# Fitting a minibinder to the helical face of a Mit1 domain

The surface this binder covers is mostly helical: a stretch of leucine, valine and methionine side chains, bordered by polar residues and loops. It belongs to a Mit1 C-terminal Zn finger 2 domain-containing protein from Mycosphaerellales, and the sequence may be just one domain of that protein. None of these binders has been made or tested, so every structure and binding effect is a prediction.

Target: MDRIYCAKKSLVTDSFLILQVRAMLEALKHSNEPEHLVAEAKRYLRALKGNLVQLKKKKEEKERAMREAEAQAAFQYARNPIWQV

Starting minibinder, 93 residues: MSKKIFNLIIDTFQFIGDNGPDADKDKVNKILEELEEALSKGGYSILLPIMKVILYTATGDKEEALRVVREMSKDPKYRKAAEVLRKLVEIPL

This is the structural model for those sequences.
Amino acid sequence: MDRIYCAKKSLVTDSFLILQVRAMLEALKHSNEPEHLVAEAKRYLRALKGNLVQLKKKKEEKERAMREAEAQAAFQYARNPIWQV
Amino acid sequence: MSKKIFNLIIDTFQFIGDNGPDADKDKVNKILEELEEALSKGGYSILLPIMKVILYTATGDKEEALRVVREMSKDPKYRKAAEVLRKLVEIPL
């Protein structure tokens, strides 16, 4: 697979995109199309879903790190109030 | 599935992520034309309407998404798949 979904500033939640891929996979289970076409489509959609899940996880880790950085900054501000500068 | 079709699916999801429910209608229609050409020529009879429903739902055009679902429901081969997609379209934003 040469192409991977890459988030920019996302205007749609990652959970919604994952739900969309899950719905596609579920709909394909009810297809009466030739098995080789259904299997090929499922393979690609599972790869897309895995990519989206990993990006969501990576974004959650980044958010957690940002909250920790903000908490650390607030702690440093409390130790060094601006009236001390 | 060819690399071209896979890349088009990824590009569609990139577009959805970058634009959301306020996407430019002309750009949405261009993607729909590309999907129709590539998926129809590749013999992906079910994947084309699925991608249409996904694109319309994610870009805020629920009326068109439901229209595709209703067209799918007319064919007994697609009735169950259409019910799955209808539930997706009906999810609140």

Each design makes one or two substitutions in the running best and is compared with it.

## The central face

Predicted binding verdict for F to K at position 13: much worse. In binder helix 1, F13 lies among the target's Y5, L17, V21, M24 and L48. With lysine, the model cannot place the binder reliably. The likely reason is that a flexible, charged chain is a poor replacement for an aromatic ring in so greasy a site. F13 stays.

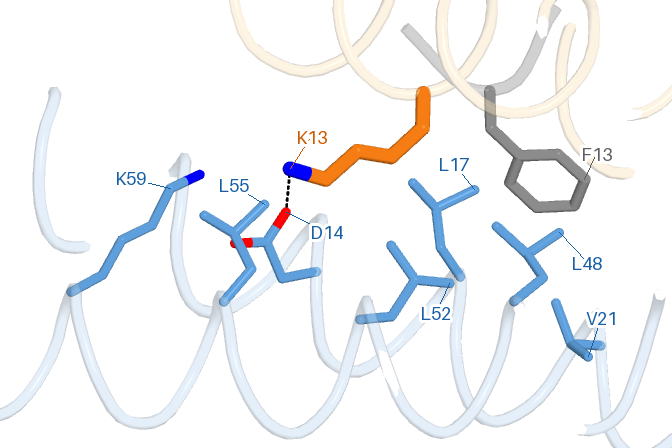
F to K at position 13 near target L17, V21 and L48, with the old side chain gray, the new one orange and target residues blue. Dashes in these pictures mark polar contacts in a single prediction; the description keeps to bonds found in a majority of the models.

Here's what A to G at position 58 does: it raises predicted affinity. A58, in binder helix 3, only grazes the target's F16 and Q20. Glycine grazes these and V12, while binder F13 gains contact with Q20. Removing the methyl group may let the helices settle together, though the contacts say little. This becomes the running best.

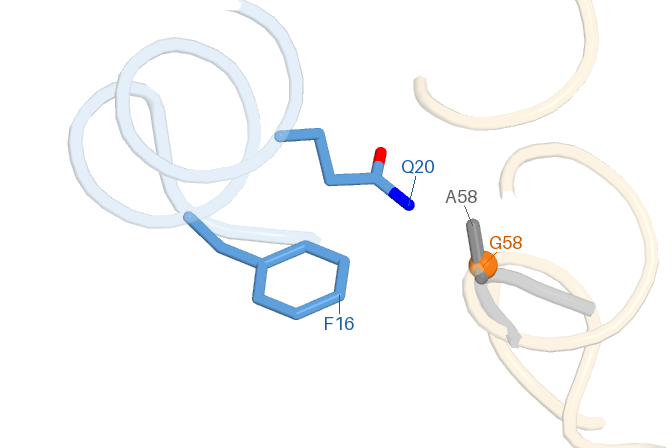
A to G at position 58, with target F16 and Q20.

In the model, Q to L at position 14 renders the binder far less sticky toward the target. Q14, in helix 1, rests against target Y5 and C6 and hydrogen-bonds to the C6 backbone. Leucine's side chain cannot make that bond, which may be why the variant has no dependable placement. Q14 is kept.

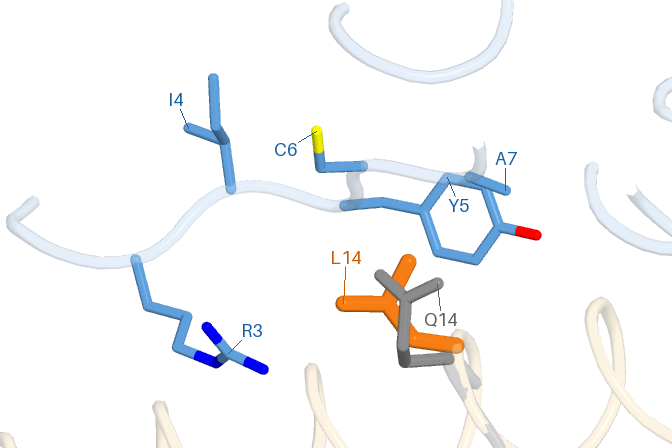
Q to L at position 14, laid onto the earlier design's pose, with target R3 through A7.

## The polar edges

Should K to S at position 3 and D to E at position 11 be made, predicted recognition of the target will deteriorate. In binder helix 1, K3 forms a salt bridge with target D2, and D11 with target R3. Neither replacement holds a lasting contact. Serine lacks the charge and glutamate has a different reach, but the cost cannot be divided between them. Both are dropped.

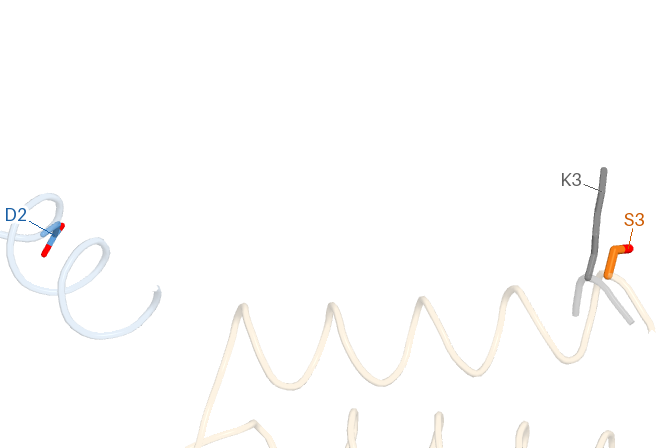
K to S at position 3, with target D2.

The predicted affinity of the variant with Y to L at position 44 comes out behind the running best. The binder's Y44, a loop residue, leans on target L37 and hydrogen-bonds to E40. Leucine touches A41 instead, and the binder moves, losing the contacts of its I10 with target L48 and its I16 with target L17. That rearrangement may matter more than the missing hydrogen bond. Tyrosine stays.

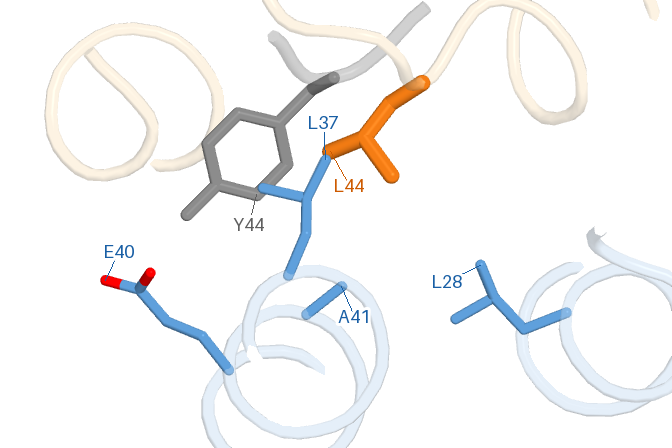
Y to L at position 44, with target L28, L37, E40 and A41.

## Helix 3 opposite target Q20 and M24

After I to A at position 54 and L to Q at position 93, the binder is predicted to bind tighter. I54 presses against target Q20 and M24. Alanine keeps the M24 contact and the backbone hydrogen bond to Q20, with less bulk. At the binder's C-terminus, Q93 touches target F16 as leucine did.

Farther off, binder S2 gains a backbone hydrogen bond to the target's own Y44, binder I5 meets that same ring, and binder F6 reaches target A47. A smaller residue at 54 may allow this seating, though neither substitution is tested alone. Both enter the running best.

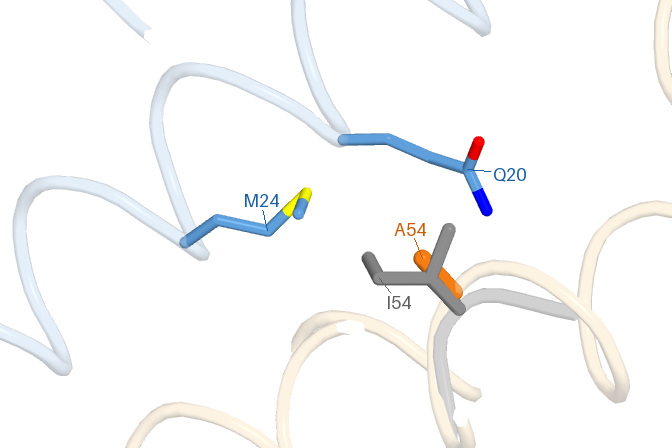
I to A at position 54, with target Q20 and M24.

Predicted binding verdict for A to M at position 54: worse. Methionine touches more of the target, adding Q20 and A23 to M24, yet binder S2 and I5 lose target Y44. The longer chain plausibly props the helices apart, so extra local contact need not help the whole interface. Alanine stays.

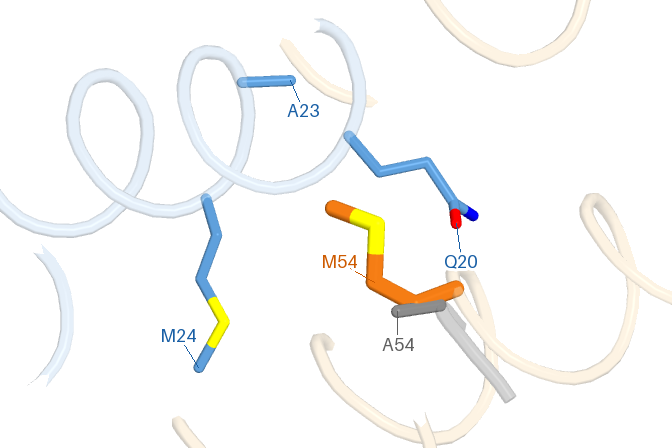
A to M at position 54, with target Q20, A23 and M24.

Here's what I to V at position 9 and A to K at position 54 do together: they sharply lower predicted affinity. Binder I9, in helix 1, lies against target Y44, and A54 against target M24. The variant's position on the target is too uncertain to read new contacts. A long, charged chain at 54 is a reasonable suspect, but shortening I9 could contribute. Neither is kept.

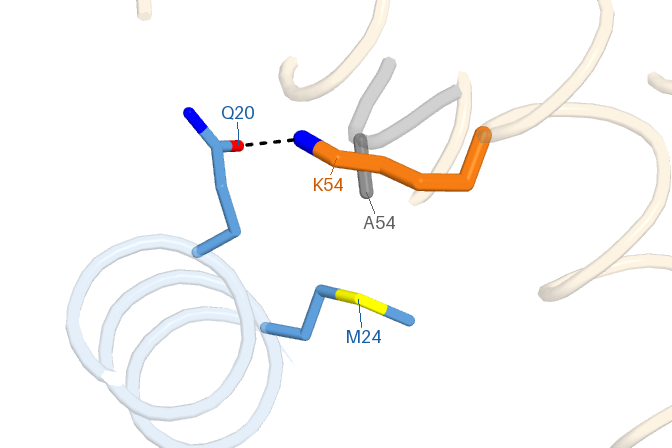
A to K at position 54, with target Q20 and M24.

A to F at position 54 with Q to A at position 93 renders the modelled binder much less sticky. F54 meets target F16 and Q20 but gives up M24 and the backbone hydrogen bond, while A93 lets go of F16. Binder S2, I5 and I9 all lose target Y44. Crowding at 54 again fits, although the second substitution clouds the reading. The running best stands.

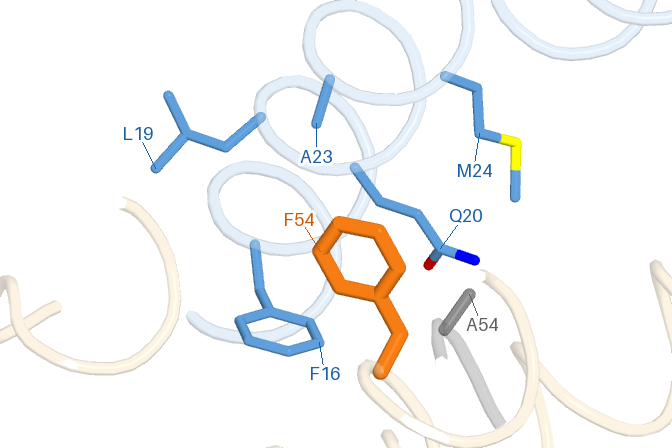
A to F at position 54, with target F16, Q20 and M24.

Should G to D at position 17 and A to M at position 54 be made, predicted recognition will deteriorate badly. G17, in binder helix 1, makes a backbone-to-backbone hydrogen bond with target L11. Aspartate trades this for contact with target L17 and L55 and a salt bridge and backbone hydrogen bond with K59, and the binder is displaced. M54 again touches target Q20, A23 and M24. Since methionine alone costs less, aspartate seems to add harm, perhaps by blocking the close approach glycine permits. Both are dropped.

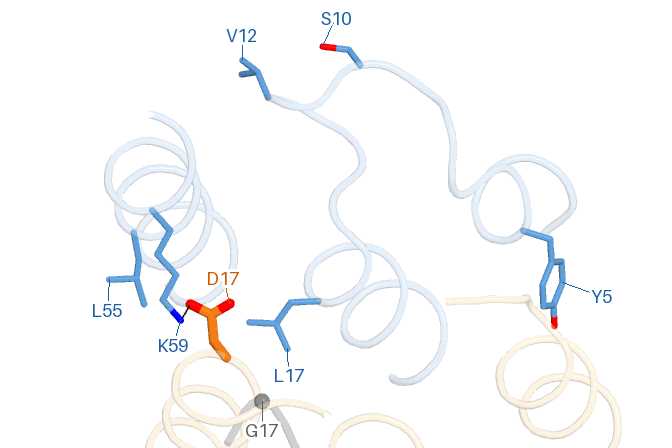
G to D at position 17, with target L17, L55 and K59.

## Around the rim

With I to H at position 46 and K to N at position 77, predicted affinity comes out behind the running best. I46, in binder helix 3, sits against target S31 and E33, with a backbone hydrogen bond to E33. Histidine loses that bond and S31, touching E33 and L37. In a binder loop, N77 keeps lysine's contact with target N32 and adds a hydrogen bond. That gain apparently cannot offset the losses, which include the hold of binder S2, I5 and I9 on target Y44. Neither carries forward.

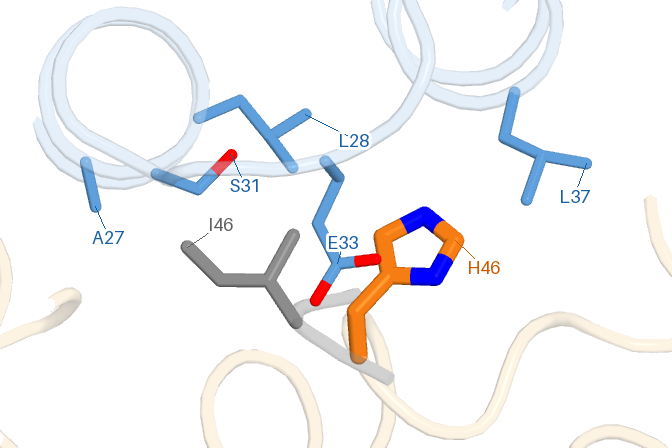
I to H at position 46, with target S31, E33 and L37.

After I to E at position 5 and I to L at position 91, the binder is predicted to bind far more loosely. Glutamate in helix 1 abandons isoleucine's contact with target Y44, as might be expected of a charge beside an aromatic face. Near the binder's C-terminus, I91 touches target F16, L19 and Q20, whereas leucine retains only L19. Both ends lose nonpolar contact, and either could be responsible. The isoleucines stay.

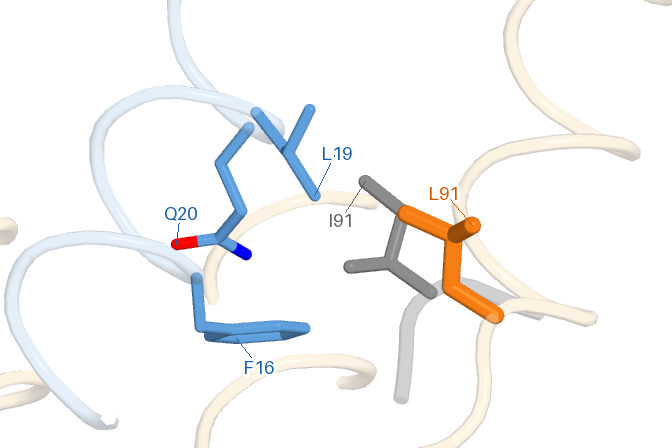
I to L at position 91, with target F16, L19 and Q20.

Predicted binding verdict for Y to L at position 44, now in the updated running best: about steady. Leucine again exchanges target L37 and E40 for A41. Binder S2 and I5 lose target Y44, but binder M1 picks up target E40, A41 and Y44, possibly compensating. A substitution's effect evidently depends on the surrounding sequence. With no gain, it is not adopted.

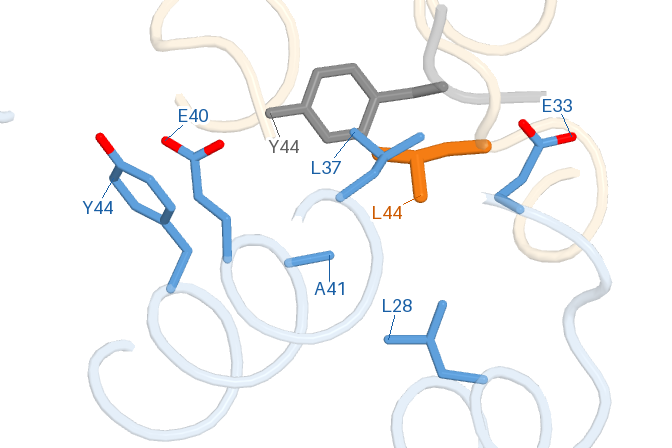
Y to L at position 44, with target L37, E40, A41 and Y44.

## Helix 1 and its flanking loop

Here's what D to M at position 18 and G to N at position 20 do: they lower predicted affinity. Binder D18, in helix 1, brushes target A7, K9 and L11, and G20, in the following loop, brushes L11 and V12. Methionine only skims A7, asparagine finds no lasting partner, and the binder moves. Such faint contacts explain little, though the loop may need glycine's flexibility. Both are dropped.

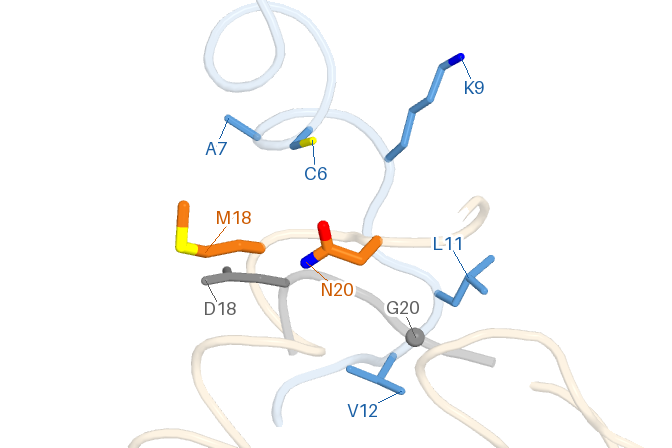
D to M at position 18 and G to N at position 20, with target A7, K9, L11 and V12.

I to V at position 10 with Y to S at position 44 leaves the modelled binder about as sticky as before. Valine keeps target R3 and I4 and swaps L48 for Y5. Serine gives up target L37 and E40 but hydrogen-bonds to E33. These look like even trades, and the running best is unchanged.

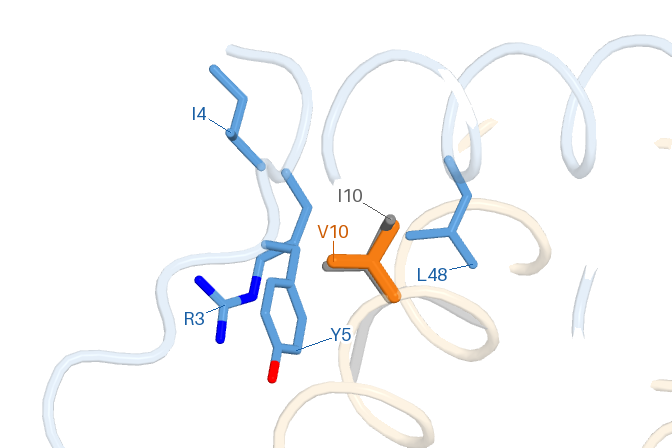
I to V at position 10, with target R3, I4, Y5 and L48.

Should G to W at position 20 be made, predicted recognition will deteriorate. Where glycine hardly reaches target L11 and V12, tryptophan lies against V12 and F16. But the binder repositions, its S2 and I5 leaving target Y44 and its F6 leaving A47. As with asparagine, adding a side chain here may disturb the loop or its approach to the target. G20 stays.

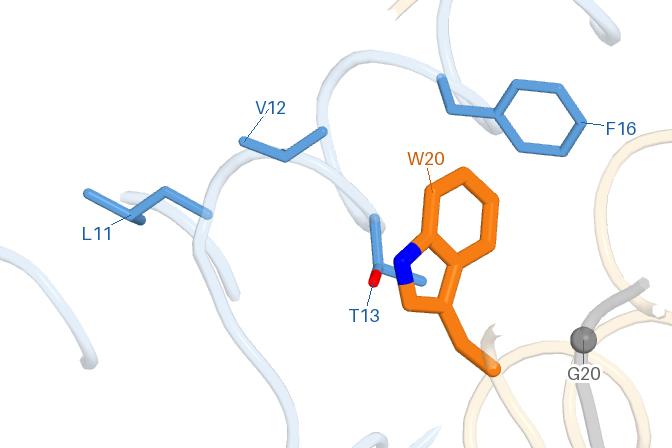
G to W at position 20, with target L11, V12 and F16.

With F to L at position 6 and L to V at position 55, predicted affinity comes out ahead of the running best. L6 keeps phenylalanine's contacts with target Y44 and A47, while position 55, in helix 3, has no persistent target contact either way. Binder M1 gains target R43 and Y44 and binder I9 gains L48, as binder N7 and I10 release R3. Smaller side chains may seat helix 1 better, but neither substitution can claim the credit alone. Both are kept.

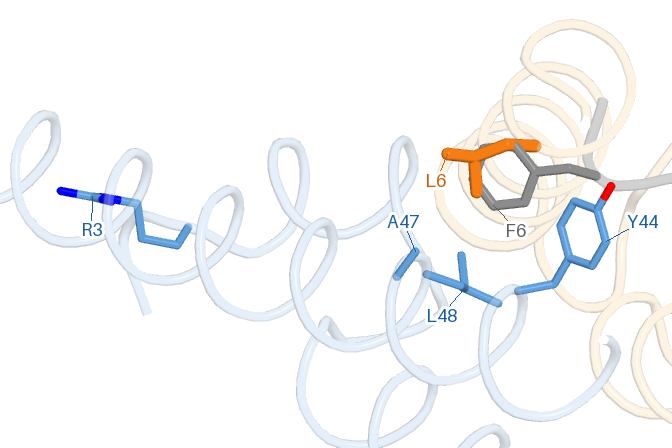
F to L at position 6, with target R3, Y44, A47 and L48.

## What this target wants

That design is the overall best, predicted to bind far better than the start, with a confidently modelled interface. It carries L6, A54, V55, G58 and Q93.

Final sequence: MSKKILNLIIDTFQFIGDNGPDADKDKVNKILEELEEALSKGGYSILLPIMKVAVYTGTGDKEEALRVVREMSKDPKYRKAAEVLRKLVEIPQ

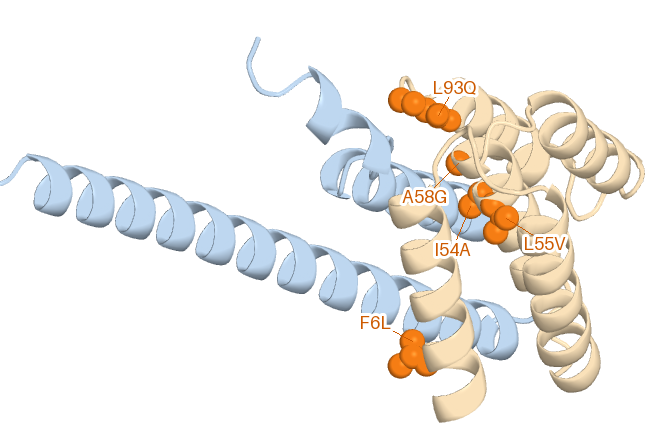
The final complex, with the target pale blue, the binder pale orange and side chains that differ from the start as orange spheres.

The predictions favor a nonpolar core, with binder F13 among target L17, V21, M24, L48 and L52, and binder I50 and M51 against M24. Binder I5, L6 and I9 cover target Y44, while binder I46 meets target L28, S31 and E33, and I91 meets F16 and L19. At the edge, binder S45 and Y78 hydrogen-bond to target E33.

They also favor small residues where the chains come close: alanine at binder position 54 and glycine at 17, 20 and 58. Q14 and the K3 and D11 pair appear worth keeping, though their early contacts do not persist in the final model. Binder position 44 can be more forgiving, depending on the background.

The things to avoid, in these models, are charge in the nonpolar core, bulk at 54 or 20, and new local contacts that come at the cost of unseating the rest of the binder.